# Redesigning a helical minibinder against Efp-2

The target is the bacterial protein Efp-2: MVIRIWSTYRSGETFEPASLEDRKMQFLYREDDHYVFMDNQNYEQYRMSEETVGDAKNYLIDNLPVDLLLFSDKAIAVDVPNFVNLRVIQTDPWAKGDTSGSDSKPATVETGYVLRVPPFIEEGELIVIDTRTGEYSTRVKG

The starting design is a 72-residue minibinder: GETEEERRRRRVIEMMEKALAGIHKRLRFLSRRKRRQFKRQLRNIMQALAENGSPEEALEQLRDLLEEIERQ

Computed backbone of the complex, before any changes:
């Protein structure tokens, strides 16, 4: 969505249009407490603070396709896909026949996000997370 | 130096940014029909701002829209 709006220049006398745009980009990298994205069409880079990124930071992997909301060329929000594939980097081992009673266990994925997963999930597995809830959805089939 | 009026205007713009981001984040949890409905309302607010509107009036309308979305 592209909407032209007015803006006030430093002088206050010239009108320069402002815009609200939703553009397709990709995540590049994190630098300290900022996240850097690149427009897929013109390769311009945009930085967003961790505060502005919010919970989306839990799903940002290199080159993840995202939509950025731009207000007058400033990135003010990021929208991640509803389902993202993330690799488990740490969780308790699964022992076949283990009846210790838990229906879930904590797992840390490659972004540092910690979520509950079924006990059969092992380190190195690629899992699907529903980014709307932050919850485990399924294993990547393959 | 930034004048008091310039500082107030900058604060209103920052508040609009937060309202826009809040609306955007909540739209993803809505049905496709409701998302189209609220995007149309958002477009109308921003278009009115672009034509003759004040940032303060736009901010009030954006906050009202966000409240309506939150009630869904």
């Amino acid at each position: 969505m592209v909407i032209r709006i007015w803006s006030t220049y430093r002088s206050g006398e010239t009108f320069e249009p402002a815009s609200l745009e939703d553009r397709k980009m990709q995540f590049l990298y994190r630098e300290d407490d900022h996240y850097v994205f690149m427009d897929n069409q013109n390769y311009e880079q945009y930085r967003m603070s961790e505060e502005t990124v919010g919970d989306a930071k839990n799903y940002l992997i290199d080159n993840l396709p995202v939509d950025l909301l731009l207000f007058s060329d400033k990135a003010i929000a990021v929208d991640v896909p509803n389902f993202v594939n993330l690799r488990v980097i740490q969780t308790d081992p699964w022992a076949k026949g283990d009846t210790s009673g838990s229906d879930s266990k904590p797992a840390t994925v490659e972004t540092g996000y910690v979520l509950r997963v079924p006990p059969f999930i092992e380190e190195g597995e690629l899992i699907v997370i529903d980014t709307r809830t932050g919850e485990y959805s399924t294993r990547v089939k393959g | 130096g930034e004048t008091e009026e310039e500082r107030r205007r900058r604060r209103v713009i920052e508040m609009m940014e937060k309202a826009l981001a809040g609306i955007h984040k909540r739209l993803r949890f809505l049905s496709r029909r409701k998302r189209r409905q609220f995007k149309r309302q958002l477009r109308n607010i921003m278009q009115a701002l672009a034509e003759n509107g004040s940032p303060e009036e736009a901010l009030e309308q954006l906050r009202d829209l966000l409240e309506e979305i939150e009630r869904q």

The binder's first helix lies across strands of the target. Binder Leu20 rests on target Leu20, Phe71 and Ile76, while binder Glu17 forms a salt bridge with target Lys74. Farther along, binder His24 meets target Leu69 and Ala77, and binder Arg28 reaches target Asp79, Val80 and Thr131. From the second helix, Leu42 touches target Leu20 and Met46 touches target Ile3.

All structures and effects described here are computed, and none comes from a measurement. Each mutant is built from and compared with the template, the best design up to that point. Mutations always refer to the binder.

## Leu20Asn

If the binder undergoes Leu20Asn, its complex with the target is predicted to form far less readily. The leucine lies against target Leu20, Phe71 and Ile76, and the mutant has no reliable docked position. A polar amide probably cannot repay the cost of shedding water on this hydrophobic patch. Leucine stays.

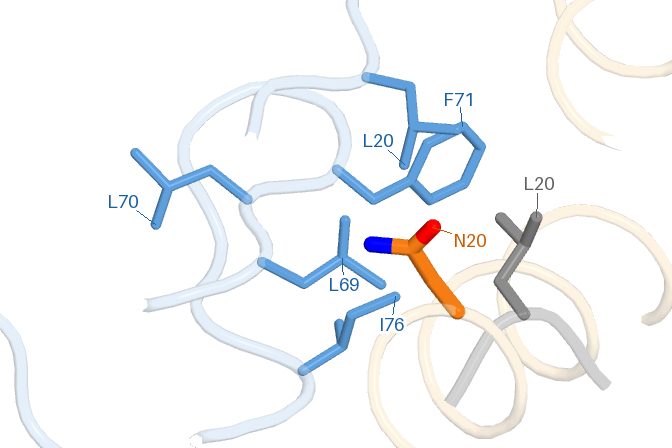
Leu20Asn laid onto the template's pose near target Leu20, Phe71 and Ile76, with the old side chain gray, the new one orange and target residues blue. Only one of the repeated predictions is pictured each time, with dashes for its possible hydrogen bonds; the description keeps to bonds found in a majority of the models.

## Arg9Glu/Leu20Ile/Gln47Glu/Ala50Ile

The predicted annotation for this mutant is affinity-reducing. Ile20 keeps the leucine's partners, position 9 trades a marginal contact with target Thr8 for one with Arg10, position 47 remains free, and position 50 loses its faint touch on target Arg4. These small differences single out no cause, and the set is discarded.

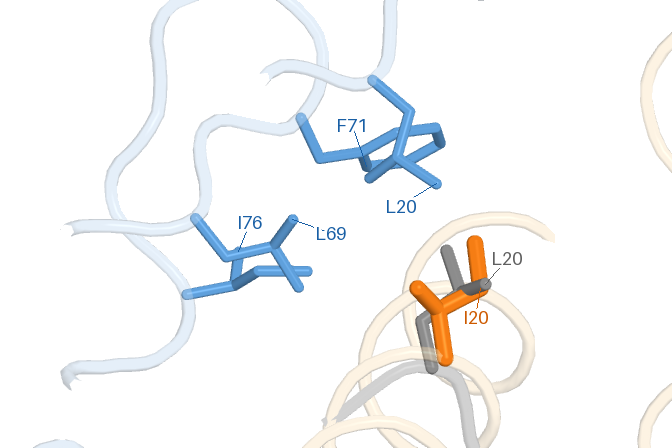
Leu20Ile beside target Leu20, Leu69, Phe71 and Ile76.

## Ala21Leu

Against the template, Ala21Leu is predicted to bind more weakly. The alanine, in the first helix, only grazes target Ile76 and Ala77. Leucine packs against Ala77, and binder Met16 gains target Phe71, but binder Arg28 loses its hydrogen bond to the backbone of target Val80. The added bulk may disturb the seating of the helix, so alanine is retained.

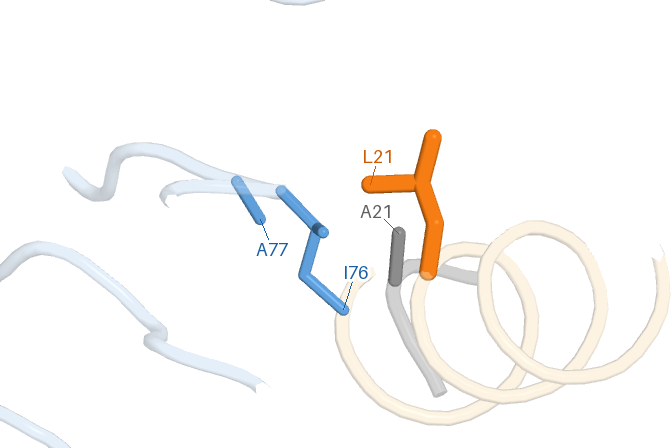
Ala21Leu next to target Ile76 and Ala77.

## Arg28Glu

In simulations of the complex, Arg28Glu is predicted to bind less favorably than the template. Arginine forms a salt bridge with target Asp79 and hydrogen bonds to Thr131 and the Val80 backbone, whereas glutamate makes no lasting contact and would tend to repel Asp79. The binder shifts, gaining contacts from His24 to target Asp79 and from Lys39 to target Met1, while its Phe29 leaves target Arg132. The template is unchanged.

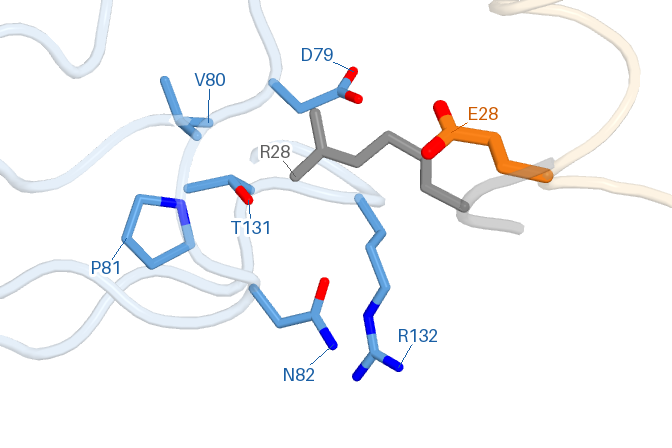
Arg28Glu near target Asp79, Val80, Thr131 and Arg132.

## Ile13Ala/Leu42Tyr/Arg43Met/Met46Glu

Following these mutations, the complex is predicted to show severely impaired binding. In the template, Leu42 and Met46 cover target Leu20 and Ile3, and Ile13 and Arg43 brush target Phe71 and Met1. The mutant cannot be placed with confidence and is dropped. Putting a charge against Ile3 is one plausible cause, but no mutation is tested alone.

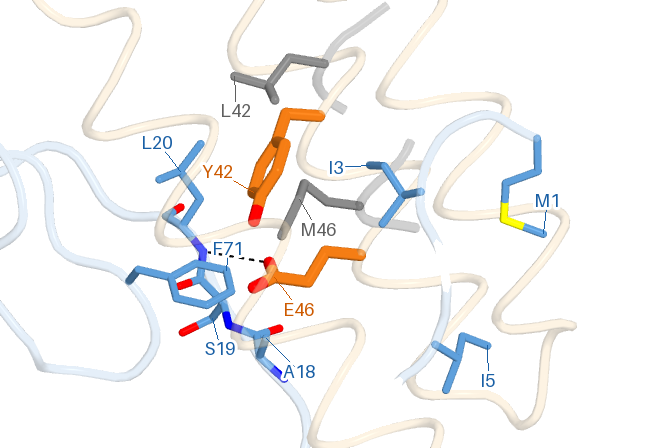
Met46Glu and Leu42Tyr with target residues including Ile3, Ala18, Leu20 and Phe71.

## Gln47Arg

With Gln47Arg, the complex is expected to form about as readily as before. Neither side chain at this second-helix position holds a steady contact with the target, which probably explains the tolerance. Glutamine is kept.

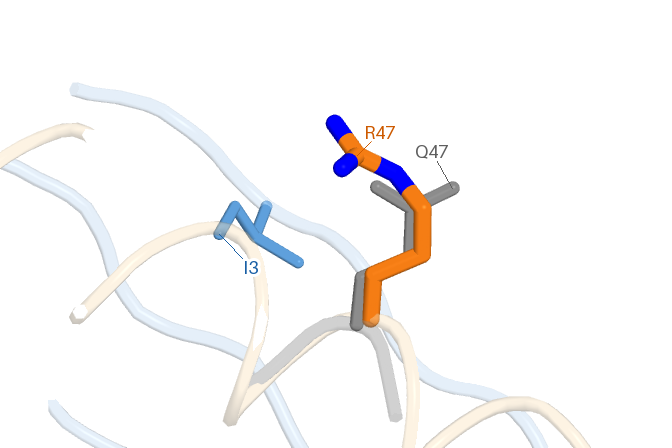
Gln47Arg with target Ile3.

## His24Gly/Leu42Met/Ala50Asp/Pro55Ile

This combination is predicted to be strongly affinity-reducing. It alters binder residues that meet target Leu69 and Ala77 (His24), Leu20 (Leu42), Trp6 (Pro55) and, marginally, Arg4 (Ala50), and no dependable pose emerges. Glycine removes a packing side chain and tends to loosen helices, though its share of the loss is unknown. None of the mutations is kept.

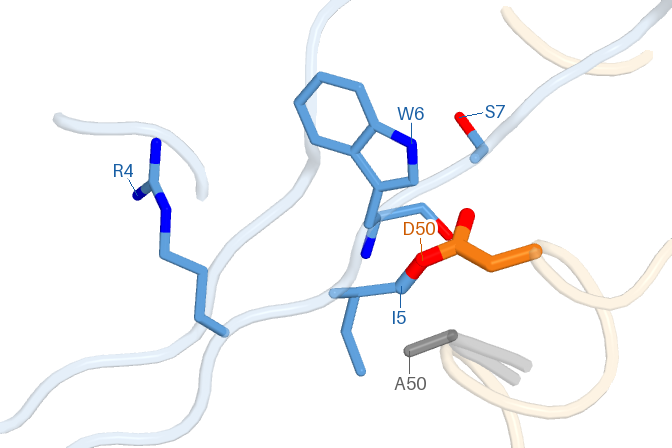
Ala50Asp beside target Arg4, Ile5, Trp6 and Ser7.

## Leu20Phe

Compared with the template, Leu20Phe gives weaker predicted binding. The ring touches the same target residues as leucine, Leu20, Phe71 and Ile76, so the contacts do not account for the difference. A large, flat side chain may simply fit less well, and it is not adopted.

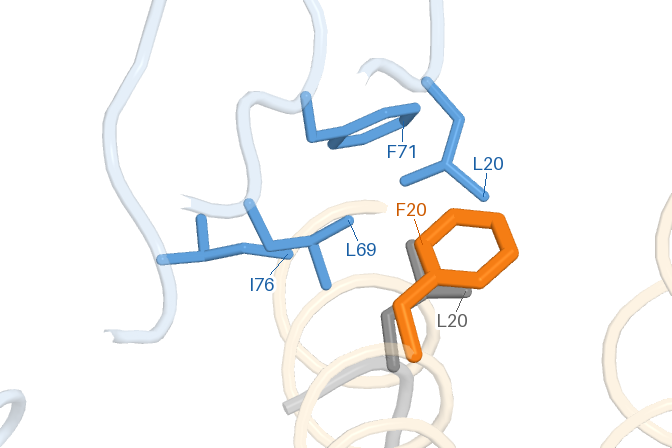
Leu20Phe against target Leu20, Leu69, Phe71 and Ile76.

## Leu20Ala

The Leu20Ala mutant is computed to bind less favorably than the template. Alanine still meets target Leu20 but no longer reaches Phe71 or Ile76. As the binder resettles, its Met16 finds target Phe71, its Met46 finds target Ala18, and its Lys39 pairs with target Asp22. These gains apparently fail to compensate, suggesting that position 20 needs the right size as well as nonpolar character. Leucine remains.

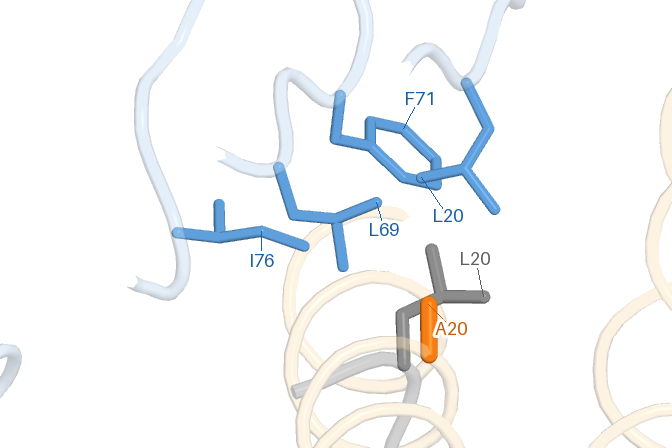
Leu20Ala with target Leu20, Leu69, Phe71 and Ile76.

## Leu49Tyr

Following Leu49Tyr, the complex shows improved predicted binding. The leucine, in the second helix, has no regular partner on the target, and tyrosine just reaches target Phe71. The pose shifts, bringing binder Lys39 against target Met1. So light a touch from the ring explains little, and the benefit may lie in the repositioning. This mutant becomes the template.

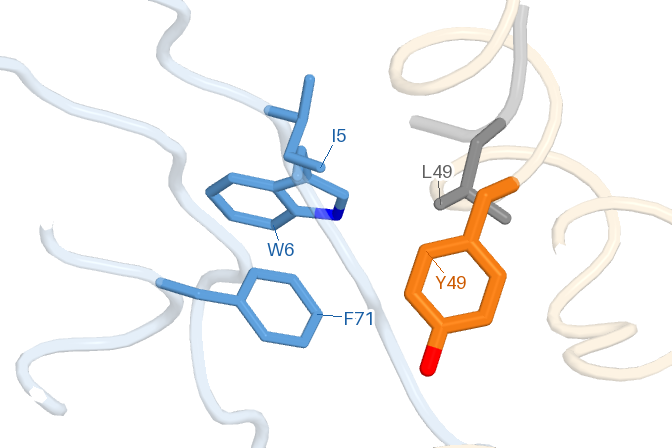
Leu49Tyr near target Ile5, Trp6 and Phe71.

## Lys39Glu

If the binder undergoes Lys39Glu, the complex is predicted to form about as readily. Both side chains lie against target Met1, suggesting that this contact is indifferent to charge. Binder Arg28 loses its hydrogen bond to the target Val80 backbone, with no evident net cost. Lysine stays.

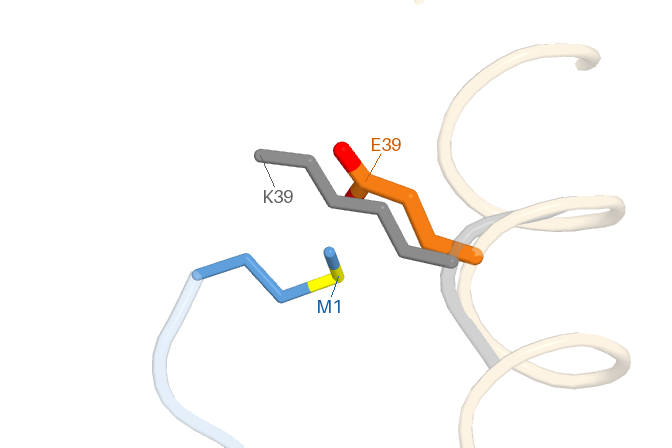
Lys39Glu beside target Met1.

## His24Lys

His24Lys is predicted to be essentially affinity-neutral. In the current pose, histidine lies on target Leu69 and Asp79. Lysine preserves that packing and adds salt bridges to target Asp22 and Asp79. Such pairs may yield little once the charges have given up water and the flexible chain is immobilized. The mutation is not carried forward.

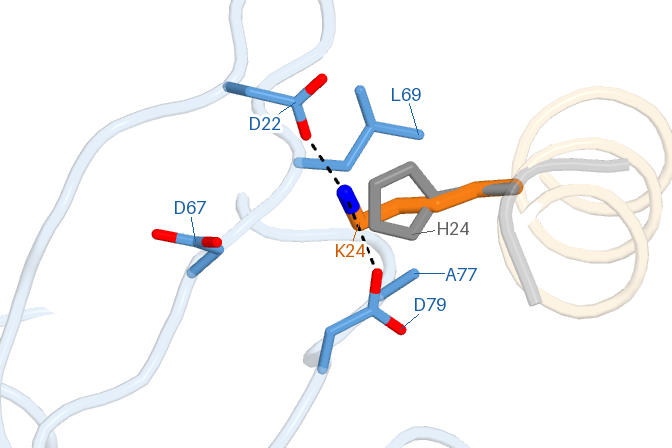
His24Lys among target Asp22, Asp67, Leu69, Ala77 and Asp79.

## Met16Glu/Glu17Arg/His24Leu/Arg43Tyr

Relative to the template, this mutant's predicted binding is far weaker. In the template, Met16 skims target Phe71, Glu17 lies on Phe71 and Ile76 and pairs with Lys74, His24 covers Leu69 and Asp79, and Arg43 meets Ile3. The mutant has no trustworthy pose and is set aside. Repulsion between binder Arg17 and target Lys74 may contribute, but the effects cannot be separated.

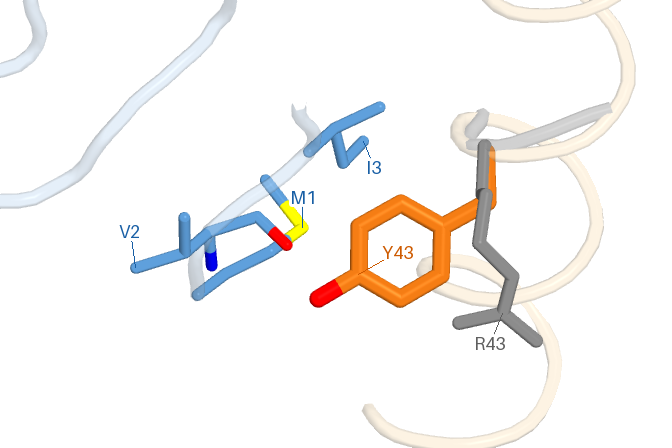
Arg43Tyr laid onto the template's pose near target Met1, Val2 and Ile3.

## His24Phe

In simulations of the complex, His24Phe is predicted to bind more favorably than the template. Phenylalanine keeps the contacts with target Leu69 and Asp79 and extends to Asp22, Asp67, Ala77 and Val78. Since lysine's salt bridges bring no predicted gain here, broad coverage seems to matter more than charge pairing, despite the surrounding aspartates. This mutant is the new template.

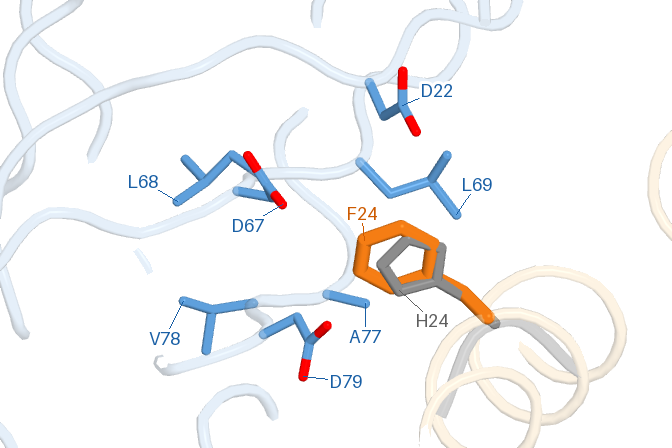
His24Phe with target Asp22, Asp67, Leu69, Ala77, Val78 and Asp79.

## Arg9Ala/Leu20Met/Ala21Tyr/Arg28Gln

After these mutations, predicted binding is greatly impaired. They remove the hydrogen bond from Arg9 to target Tyr9, replace Leu20 on the hydrophobic patch, enlarge Ala21 beside target Leu69, Ile76 and Ala77, and take away the charge that pairs Arg28 with target Asp79. No convincing complex results. Positions 20, 21 and 28 are each sensitive on their own, so several causes are possible. The template stands.

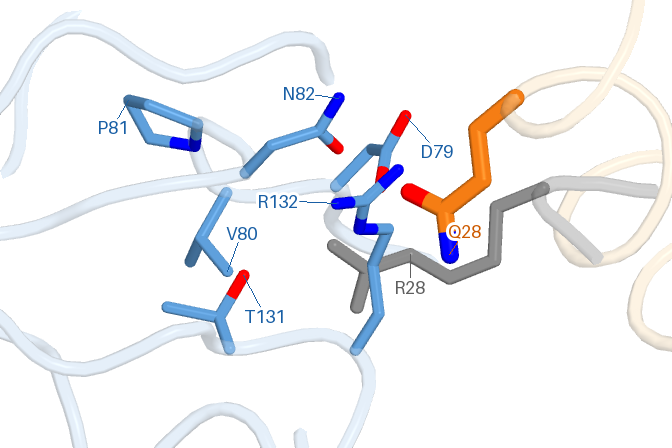
Arg28Gln near target Asp79, Val80, Thr131 and Arg132.

## Thr3Ser

With Thr3Ser, the complex is expected to form about as readily as the template's. This conservative change lies in a loop at the binder's N terminus, where neither residue engages the target. Threonine is retained.

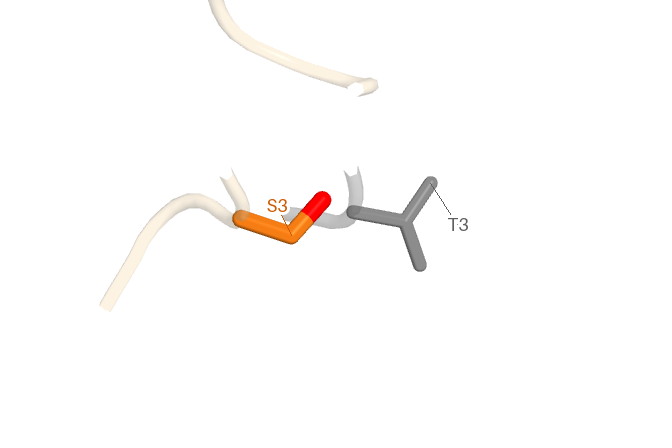
Thr3Ser, with no target residue close enough to be drawn.

## Arg9Phe/Ile13Gln/Glu17Gln/Leu42Tyr

The predicted annotation for this set is affinity-enhancing. Phe9 exchanges a hydrogen bond to target Tyr9 for packing on Tyr9 and Phe15. Gln13 rests on target Phe71, which isoleucine only brushes. Gln17 keeps target Phe71 and Ile76 but gives up Lys74, and Tyr42 keeps target Leu20 but leaves Met1.

The binder also moves. Its Met16 gains target Phe71, its Met46 gains target Leu20, and its Arg28 adds a hydrogen bond to the target Thr131 backbone. Meanwhile binder Leu20, Lys39 and Arg43 lose target Ile76, Met1 and Ile3, respectively.

Better coverage of the target's aromatic residues may outweigh the lost salt bridge, but no single mutation can be credited. Leu42Tyr also occurs in an earlier, discarded set, which shows how little a group reveals about one member. All four mutations enter the template.

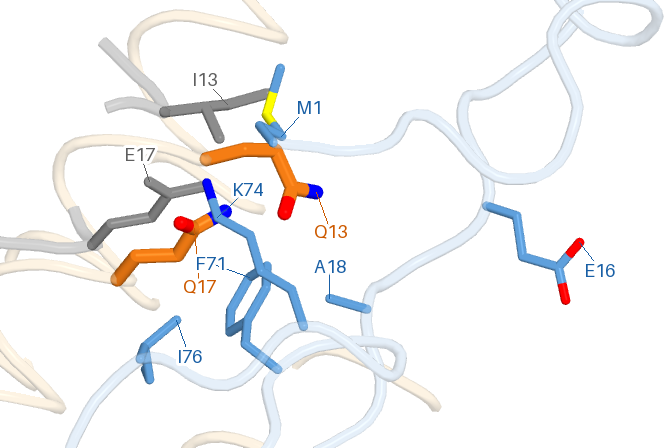
Glu17Gln and Ile13Gln with target residues including Phe71, Lys74 and Ile76.

## Leu20Lys

Against the template, Leu20Lys is predicted to bind far more weakly. Leucine now sits on target Leu20 and Phe71, and with lysine the binder finds no well-defined position. As with asparagine, the likely cause is a polar group forced onto a nonpolar surface. Leucine is kept.

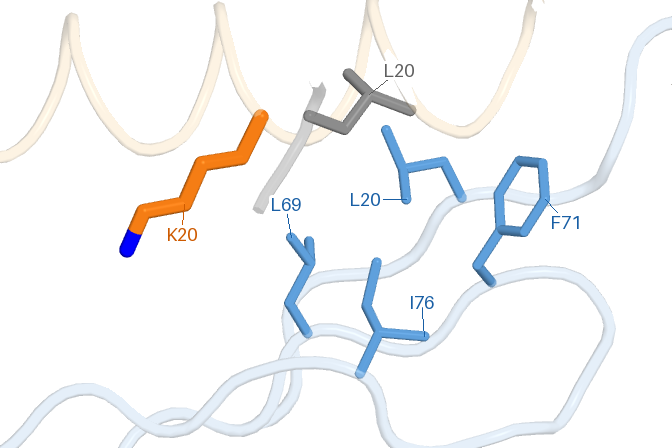
Leu20Lys beside target Leu20, Leu69, Phe71 and Ile76.

## Arg28Ser

The Arg28Ser mutant is computed to bind far less favorably than the template. Arginine pairs with target Asp79 and hydrogen bonds to Val80 and Thr131, while serine merely grazes Asp79, Asn82 and Arg132. The pose shifts, and binder Phe9, Met16 and Tyr49 lose target Phe15, Phe71 and Pro17, respectively. Together with the glutamate result, this suggests that the long, positive side chain anchors the whole helix. Arginine stays.

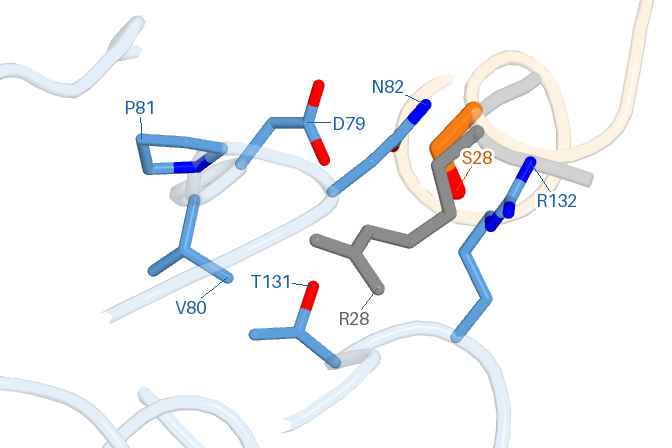
Arg28Ser near target Asp79, Val80, Asn82, Thr131 and Arg132.

## The final design

The best design overall carries Arg9Phe/Ile13Gln/Glu17Gln/His24Phe/Leu42Tyr/Leu49Tyr. It is predicted to bind far better than the starting design, and its interface is modelled with confidence.

Its sequence is: GETEEERRFRRVQEMMQKALAGIFKRLRFLSRRKRRQFKRQYRNIMQAYAENGSPEEALEQLRDLLEEIERQ

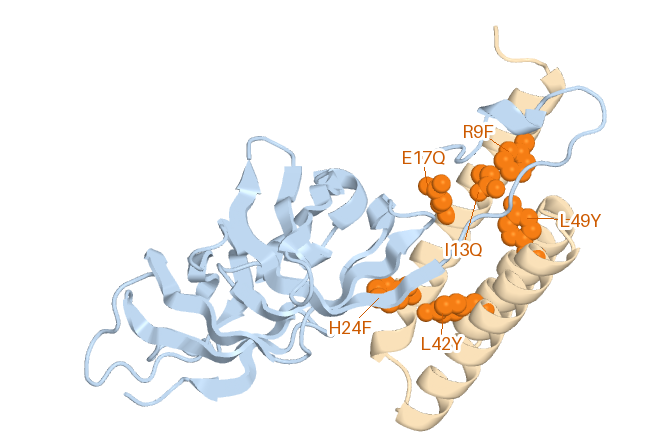
The whole final complex, with the target pale blue, the binder pale orange and side chains that differ from the start as orange spheres.

## What Efp-2 wants from a binder

The predictions favor an interface built on binder positions 20, 24 and 28, successive turns along one face of the first helix. Position 20 needs a medium-sized hydrophobic side chain against target Leu20 and Phe71, with leucine the best of those tried. Position 24 favors phenylalanine spread over target Leu69, Ala77 and the neighboring aspartates. Position 28 favors arginine, which can pair with target Asp79 while donating hydrogen bonds to Val80 and Thr131.

Around this core, binder Gln13, Met16, Gln17 and Met46 gather on target Phe71, and binder Phe9 covers target Tyr9 and Phe15. Binder Tyr42 meets target Leu20, and binder Tyr49 finally rests on target Pro17 and Ala18. Of these supporting residues, only Tyr49 has a predicted benefit shown in isolation.

The predictions argue against polar, charged, very small or aromatic residues at position 20, added bulk at 21, and short or acidic residues at 28. The changes tried at positions 3 and 47, which lack target contacts, make little difference. An extra salt bridge need not help either, and at position 24 the predictions favor close, broad packing instead.